The target was a YbaB/EbfC family DNA-binding protein from Nocardiaceae.

Target sequence: MNEMDRIMELAKHRTGLLQDAVDGVNALRVVVSSEGGIVTATVDGLGALVDLRVTDAITAMNSRTVAALTVATIHQAVQQSNDQRERLVSELRVALKQT

Starting minibinder: SSGEEIEIIVASDEAALDEYLEESPKLKALVKSISKDKDGNLVITFRYKSKAEKILILAGMALFAVLVYMPGLKLAVPTKEALDRKVKNALADN

Computed backbone of the complex, before any changes:
């Protein structure tokens, strides 16, 4: 194997590691429910809101309480998504240093 | 005229609310009036005739509060028509 072939093989391996990390982040889904399951938020690996579901229990609640509960639930989902994404990025950095 | 009313107060400028309502036609259709109180808050009066419409109002305005309080929050964007359905479900009003 000549030097050019080794350079190309290393580039393919590092590209593969990067693609695996991108695929991992794109596959991340975080689901958080409020107490009693009144609000349920789903957030993707980039912190974007994918789904928001509510139950009819909100009709018996003050509108400010519904808003605060929804904000808290989504905020928790985004925080968990950020944490999971950062773990994947950290693992990529480690893997890249070993090549 | 007929139906129940709910009053929702938000601390936001009117342009942000108007933009949100323009993208949420089912929610906009339930608006009776928008005014300002002494503190400069927007006061939206909605009229609804069903439990489903009340849920739409409460969830739709909760989502508006999220967008105001978390301005960096993004909505996931797949492709066109399936995207519209997923976005509407995620937002409960869009």
């Amino acid at each position: 194997m000549n030097e050019m072939d080794r350079i190309m093989e290393l580039a393919k391996h590092r590209t593969g590691l990067l693609q695996d990390a991108v695929d991992g982040v794109n596959a991340l889904r975080v689901v958080v429910s409020s107490e009693g399951g009144i609000v349920t938020a789903t957030v993707d690996g980039l912190g974007a809101l994918v789904d928001l579901r509510v139950t009819d229990a909100i009709t018996a609640m003050n509108s400010r309480t519904v808003a605060a509960l929804t904000v808290a639930t989504i905020h928790q989902a985004v925080q968990q998504s950020n944490d999971q994404r950062e773990r994947l990025v950290s693992e990529l950095r480690v893997a890249l240093k070993q090549t | 005229s007929s139906g129940e009313e709910i009053e929702i107060i938000v601390a936001s400028d009117e342009a942000a609310l108007d933009e949100y309502l323009e993208e949420s036609p089912k929610l906009k259709a339930l608006v009776k009036s928008i005014s300002k109180d002494k503190d400069g808050n927007l006061v939206i009066t909605f009229r609804y005739k069903s439990k489903a419409e009340k849920i739409l109002i409460l969830a739709g305005m909760a989502l508006f509060a999220v967008l105001v309080y978390m301005p960096g929050l993004k909505l996931a964007v797949p492709t066109k028509e399936a995207l519209d359905r997923k976005v509407k479900n995620a937002l409960a009003d869009n």

All structures and outcomes described here were predicted by computation, and none was measured in an experiment.

## Mutant 1: K51Q and K74D

Combining K51Q in binder helix 3 with K74D in the following loop gave a far poorer predicted binder than the starting design, which remained the baseline. Binder Lys51 had formed a salt bridge with target Asp56, whereas neutral Gln51 touched only target Thr59, through packing and a hydrogen bond. Binder Asp74 kept the backbone hydrogen bond to target Leu49 and added contact with Ala48. Losing the charge pair was a plausible cost, but neither substitution was tested alone.

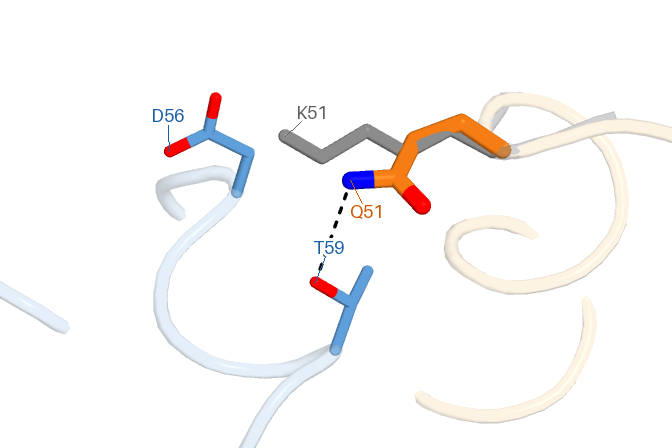
K51Q beside target Asp56 and Thr59, with the old side chain in gray, the new one in orange and target residues in blue. Only one of the repeated predictions is pictured each time, with dashes for its possible hydrogen bonds; the text follows the consensus of the predictions, so the two can differ.

## Mutant 2: I55Q and A76V

I55Q in helix 3 and A76V in the loop left predicted binding about the same, and neither was kept. In a shifted pose, binder position 55 left target Asp56, Ile58 and Thr59 to lie against Arg53 and hydrogen-bond to the Val54 backbone. Binder position 76 lost its backbone bond to target Leu49 and its contact with Val50. The salt bridge to target Asp56 passed from binder Lys51 to Lys54, so new contacts may have offset the losses.

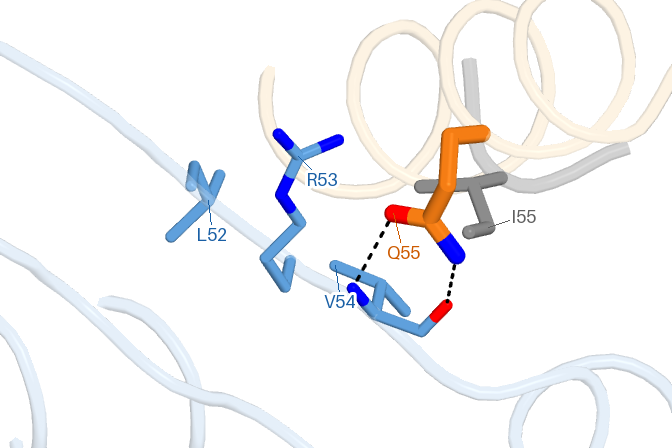
I55Q near target Leu52, Arg53 and Val54, with the old binder laid onto the new pose.

## Mutant 3: K54M

The single helix 3 substitution K54M made a much poorer predicted binder and was dropped. Binder Lys54 had rested against target Thr59 and donated a hydrogen bond to its backbone. The mutant could not be placed reliably on the target. Methionine offers similar length without a side-chain donor, which suggested that the charged tip of lysine mattered here.

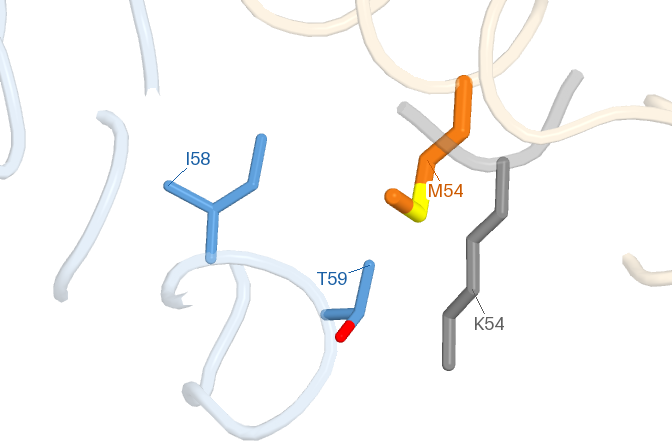
K54M beside target Ile58 and Thr59.

## Mutant 4: I55L and L75Y

With I55L in helix 3 and L75Y in the loop, the design was a far poorer predicted binder, and the baseline stood. The binder adopted a different pose, in which Leu55 met target Ala11 instead of Asp56, Ile58 and Thr59. Binder Tyr75 found no stable partner, whereas Leu75 had touched target Leu49. Altered branching or the larger ring could have spoiled the original fit.

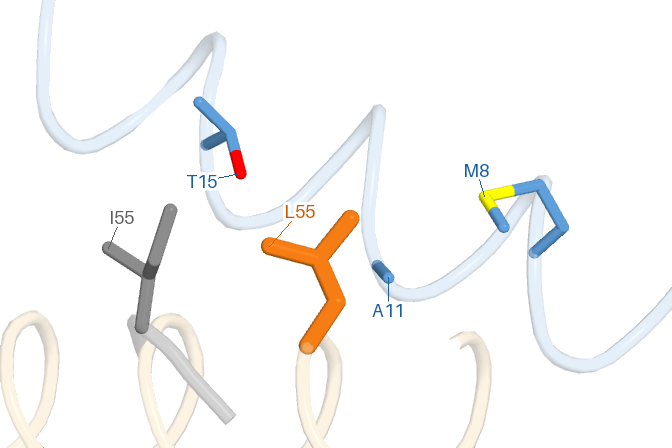
I55L near target Met8, Ala11 and Thr15, with the old binder superimposed on the new pose.

## Mutant 5: V77F

V77F, in the binder loop, produced a better predicted binder and became the baseline. Binder Val77 had made no consistent contact, but Phe77 reached Leu49 and Val50 on a target strand, and the pose shifted. The gain belonged to this substitution alone, and may have come from covering more hydrophobic surface or from the accompanying adjustment in pose.

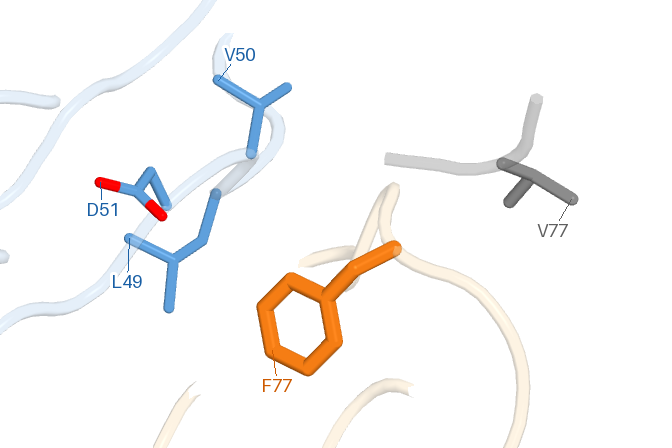
V77F beside target Leu49, Val50 and Asp51, with the old binder laid onto the new pose.

## Mutant 6: L58F

L58F in helix 3 was a far poorer predicted binder than the new baseline and was set aside. Binder Leu58 had lain against both Ile58 and Ser63 of the target, while Phe58 retained only Ile58. The pose moved, and binder Ala62 lost target Val66. The rigid ring probably fitted this site badly enough to disturb the next helical turn.

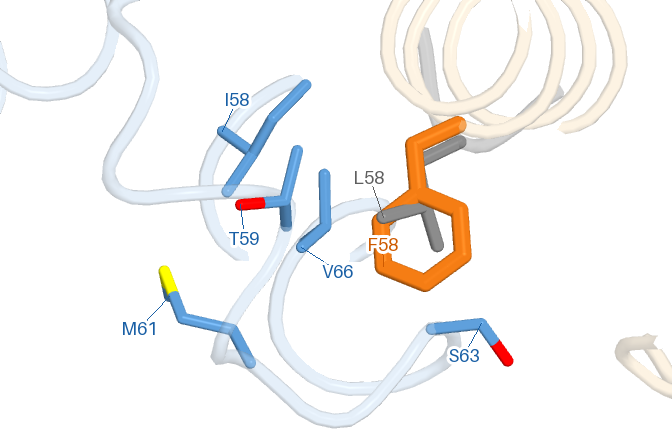
L58F among target Ile58, Thr59, Met61, Ser63 and Val66.

## Mutant 7: V66W and Y69I

A much poorer predicted binder resulted from V66W and Y69I in helix 3, and both were discarded. Binder Val66 had sat against Thr70, Val71 and Ile74 on a target helix, with binder Tyr69 also touching Val71. No dependable pose emerged for the mutant. Tryptophan may have been too large for the space between the helices, although its effect could not be separated from that of Y69I.

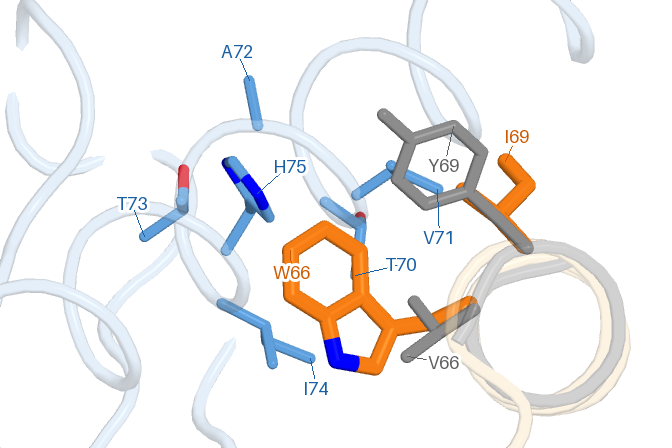
V66W and Y69I near target Thr70, Val71 and Ile74, with the mutant laid onto the baseline pose.

## Mutant 8: A65M and K74L

Pairing A65M in helix 3 with K74L in the loop yielded a far poorer predicted binder, leaving the baseline unchanged. Binder Ala65 had only grazed target Ala67 and Val71, while binder Lys74 had contacted target Ala48 and paired its backbone with Leu49. The mutant's placement was too uncertain to show new contacts. Crowding by methionine was one possibility, but the cause remained unresolved.

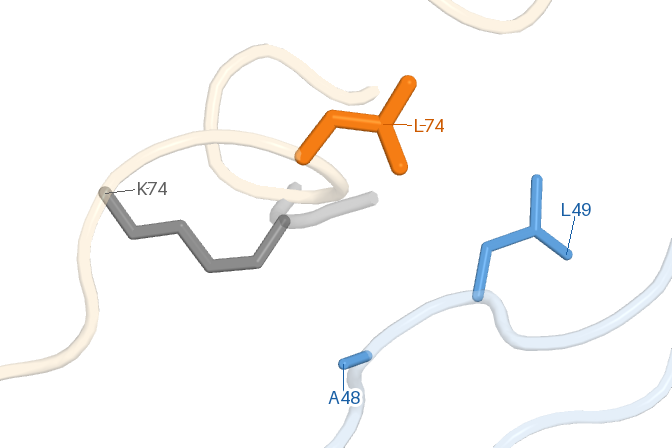
K74L beside target Ala48 and Leu49, with the mutant superimposed on the baseline pose.

## Mutant 9: A62I and L73F

A62I in helix 3, together with L73F in the loop, made a much poorer predicted binder and was not retained. Binder Ala62 had nestled against target Val66, Ala67 and Thr70, and binder Leu73 had spanned target Leu49 and Ile74. The mutant had no reliable bound arrangement. Both substitutions added bulk where the surfaces already met, so either could have held them apart.

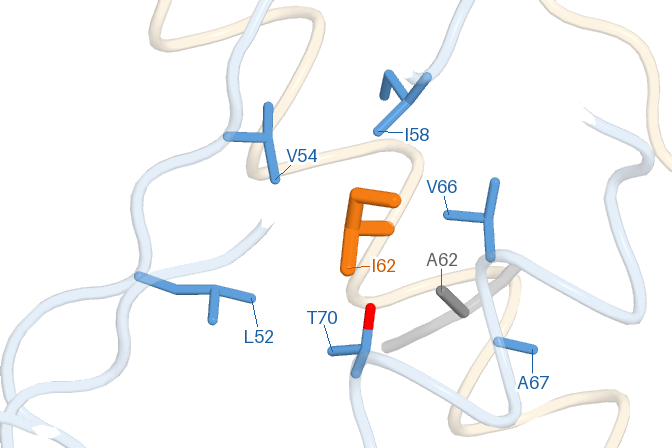
A62I among target residues including Val66, Ala67 and Thr70.

## Mutant 10: K54D and L73V

The mutant carrying K54D in helix 3 and L73V in the loop was a far poorer predicted binder and went no further. It could not be positioned with confidence. Aspartate could not donate the hydrogen bond that binder Lys54 had made to target Thr59, and might have been repelled by target Asp56. Valine may also have been too short to replace binder Leu73 against target Leu49 and Ile74.

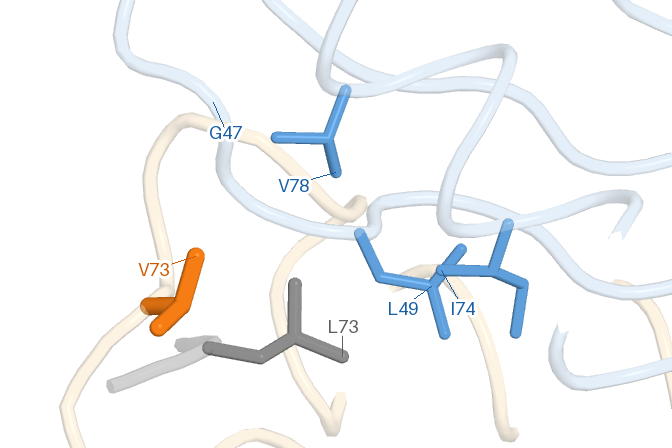
L73V near target Gly47, Leu49, Ile74 and Val78, with the mutant laid onto the baseline pose.

## Mutant 11: V66A and A82I

V66A in helix 3 and A82I in helix 4 gave a better predicted binder, and both joined V77F in the baseline. Binder Ala66 only brushed target Val71 and Ile74, where valine had packed against these and Thr70. Binder Ile82 lightly reached target Leu49, Val50 and Leu52, where alanine had lacked a steady partner. Elsewhere, binder Arg85 gained a hydrogen bond to the target Val50 backbone, while binder Leu73 and Phe77 lost target Leu49. The light direct contacts did not explain the gain, though helix 4 may have settled more favorably against the strand.

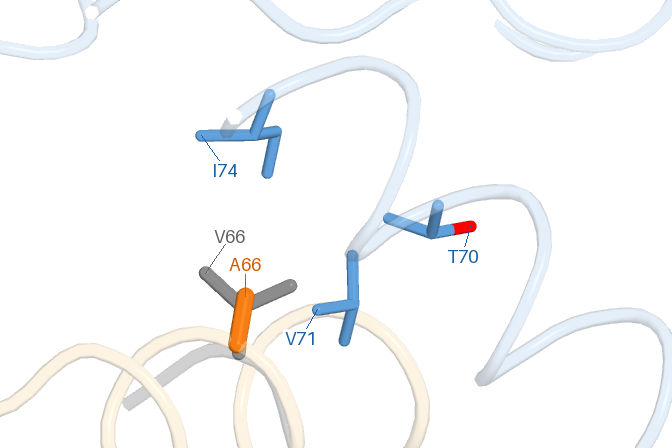
V66A facing target Thr70, Val71 and Ile74.

## Mutant 12: A62L and A66G

Introducing A62L and A66G into helix 3 made a far poorer predicted binder, so both alanines stayed. Binder Ala62 had fitted against target Val66, Ala67 and Thr70, and binder Ala66 had skimmed target Val71 and Ile74. No trustworthy pose remained. Leucine could have crowded the first site, while glycine, with its flexible backbone, could have destabilized the helix.

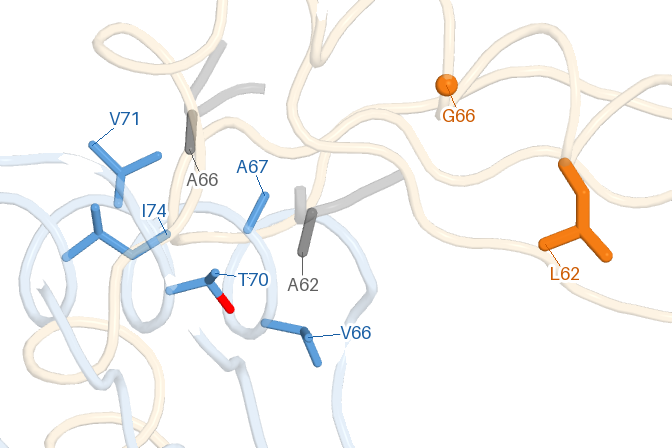
A62L and A66G near target Val66, Ala67, Thr70, Val71 and Ile74, with the mutant laid onto the baseline pose.

## Mutant 13: A62M and L73N

A62M in helix 3 plus L73N in the loop was a much poorer predicted binder and was rejected. Its position on the target was uncertain. Even flexible methionine may have needed more room than binder Ala62 had against the target helix. Asparagine, meanwhile, put a polar amide where binder Leu73 had made hydrophobic contact with target Ile74.

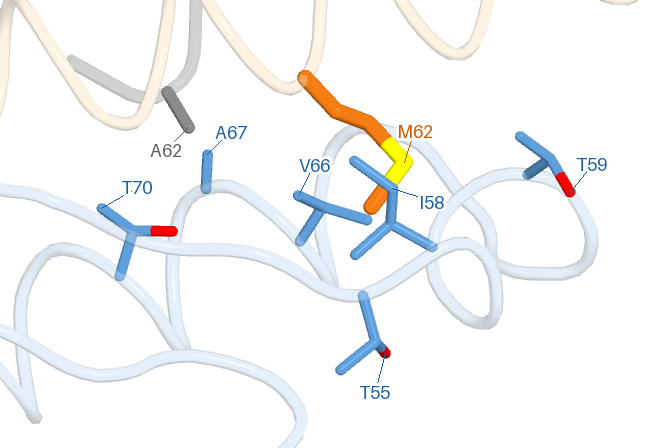
A62M near target Ile58, Val66, Ala67 and Thr70, with the mutant superimposed on the baseline pose.

## Mutant 14: A62L

On its own, A62L in helix 3 gave a far poorer predicted binder, and the baseline held. The fit of binder Ala62 against target Val66, Ala67 and Thr70 gave way to an unreliable pose. Leucine was therefore sufficient for a large loss without the glycine of mutant 12, most likely because the helices approached too closely to accommodate it.

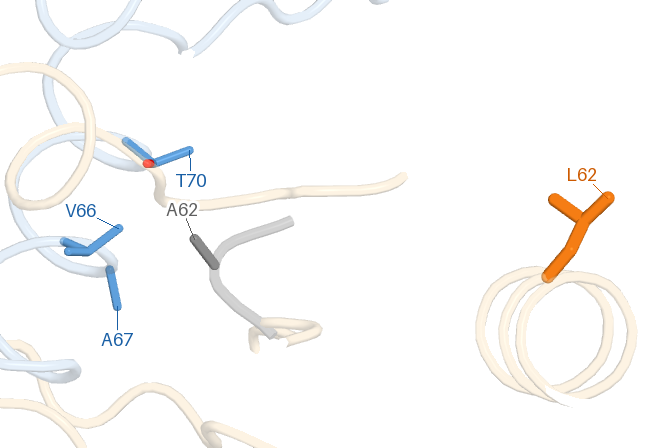
A62L facing target Val66, Ala67 and Thr70, with the mutant laid onto the baseline pose.

## Mutant 15: Y69D and K86T

With Y69D in helix 3 and K86T in helix 4, the design became a better predicted binder, and both were carried forward. Binder Asp69 touched target Val71, as tyrosine had. Binder Thr86 kept lysine's contact with target Leu52, added a hydrogen bond to that backbone and reached Val54. Binder Ala66 closed onto target Val71, although binder Leu63 and Met70 lost target Leu52 and Val78, respectively. Threonine's added strand contacts offered a plausible explanation, but its contribution was not isolated.

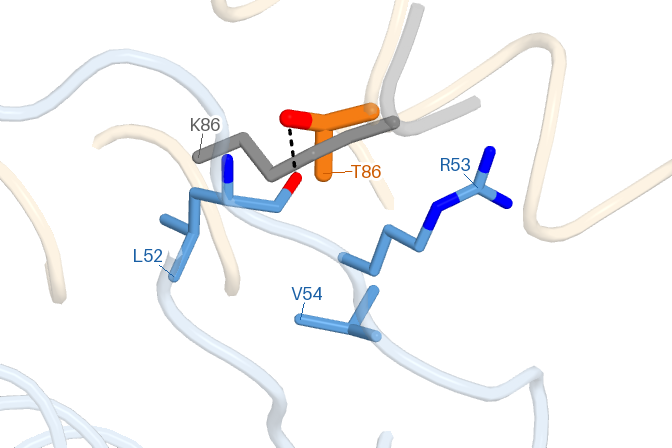
K86T beside target Leu52, Arg53 and Val54.

## Mutant 16: K74W

The loop substitution K74W made a comparable predicted binder and was not adopted. Like lysine, binder Trp74 lay against target Ala48 and shared a backbone hydrogen bond with Leu49. This position appeared to work mainly through its main chain, with no need for a positive charge in this baseline.

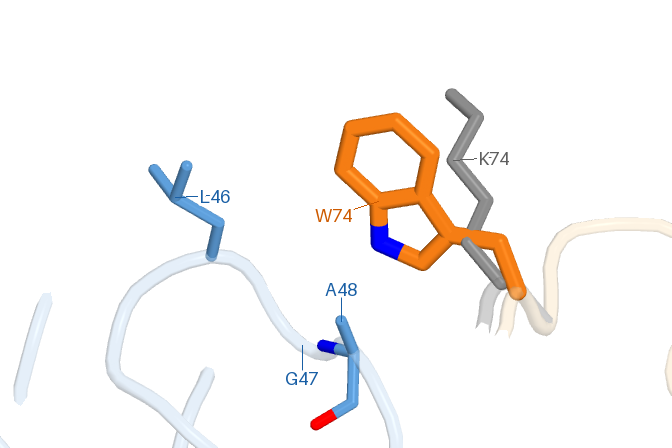
K74W beside target Leu46, Gly47 and Ala48.

## Mutant 17: F77E and R85K

Predicted binding was essentially unchanged by F77E in the loop and R85K in helix 4, so the baseline stayed. Binder Phe77 had covered target Val50, whereas Glu77 only grazed target Leu49. Binder Lys85 lost arginine's hydrogen bond to the target Val50 backbone, but lay against Asp51 and preserved that salt bridge. Despite its earlier benefit, the phenylalanine seemed dispensable here, perhaps because helix 4 now shared the strand contacts.

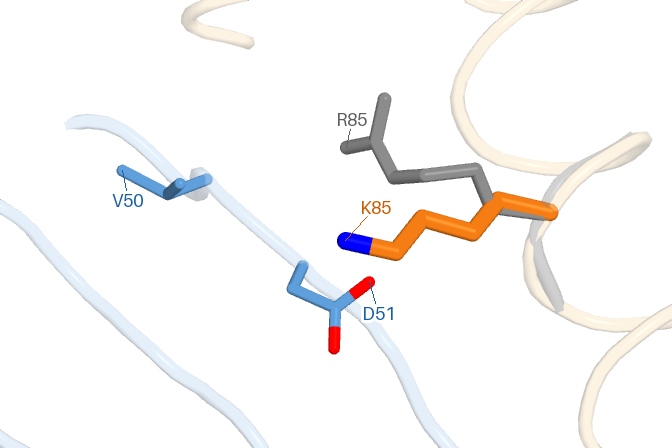
R85K beside target Val50 and Asp51.

## Mutant 18: M70L and N89D

M70L in the loop and N89D in helix 4 gave a predicted binder on a par with the baseline, and neither was kept. Binder Leu70 preserved methionine's contacts with target Ile74 and His75 and added Val71, which binder Asp69 lost. Binder Asp89 still touched target Arg53 and gained a salt bridge to it, but also lay near target Asp51. Attraction and repulsion may have roughly cancelled.

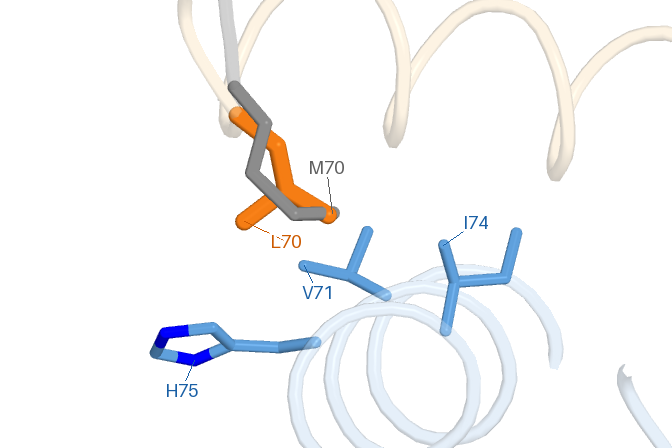
M70L beside target Val71, Ile74 and His75.

## Mutant 19: A62I and I82L

A62I in helix 3 with I82L in helix 4 was a poorer predicted binder and was not carried forward. Binder Ile62 retained alanine's contacts with target Val66, Ala67 and Thr70, and binder Leu82 traded light strand contacts for packing against target Leu49. However, binder Ile8 and Leu58 lost target Ser63, with Leu58 gaining target Thr59, and binder Ala59 lost target Val54. Extra bulk at position 62 may have been accommodated at its neighbors' expense.

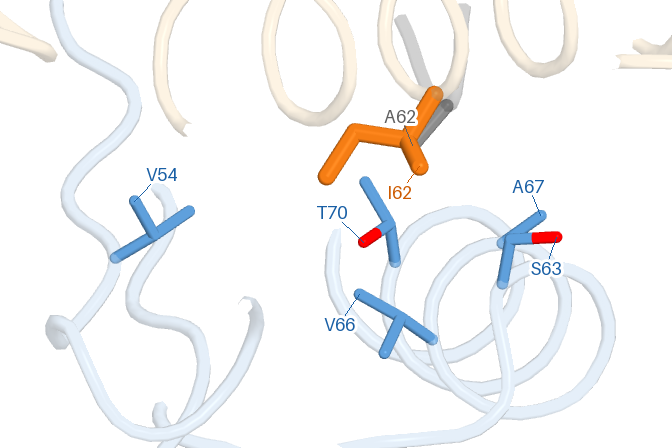
A62I among target Val54, Ser63, Val66, Ala67 and Thr70.

## The final design

Mutant 15 was the best overall, carrying V66A, Y69D, V77F, A82I and K86T. It was a far better predicted binder than the start, with a confidently modelled interface.

Final sequence: SSGEEIEIIVASDEAALDEYLEESPKLKALVKSISKDKDGNLVITFRYKSKAEKILILAGMALFAALVDMPGLKLAFPTKEILDRTVKNALADN

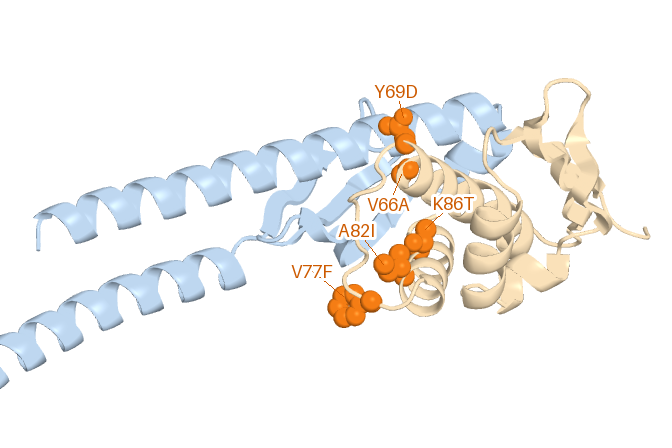
The whole final complex, with the target in pale blue, the binder in pale orange and side chains that differ from the start as orange spheres.

## What the predictions favored

Along binder helix 3, the predictions favored lysines at 51 and 54, serving target Asp56 and the Thr59 backbone, followed by aliphatic Ile55 and Leu58. Small side chains suited the closest approach, with binder Ala62 against target Val66, Ala67 and Thr70, and binder Ala66 against target Val71.

In the binder loop, hydrophobic residues at 70 and 73 covered target Ile74. Binder Leu75 and the backbones of 74 and 76 held target Leu49, while binder Phe77 was helpful when introduced but later appeared replaceable. From helix 4, the favored design offered the target strand a positive residue at 85 for Asp51, a threonine at 86 for Leu52 and Val54, and an aspartate at 93 for Arg53.

The clearest things to avoid were methionine at binder position 54, phenylalanine at 58 and leucine at 62, each a large predicted loss alone. Every mutant that enlarged Ala62 fared worse. Tryptophan at 66, replacement of Leu73 and leaving target Asp56 without a positive partner were also disfavored, though that evidence came only from paired substitutions.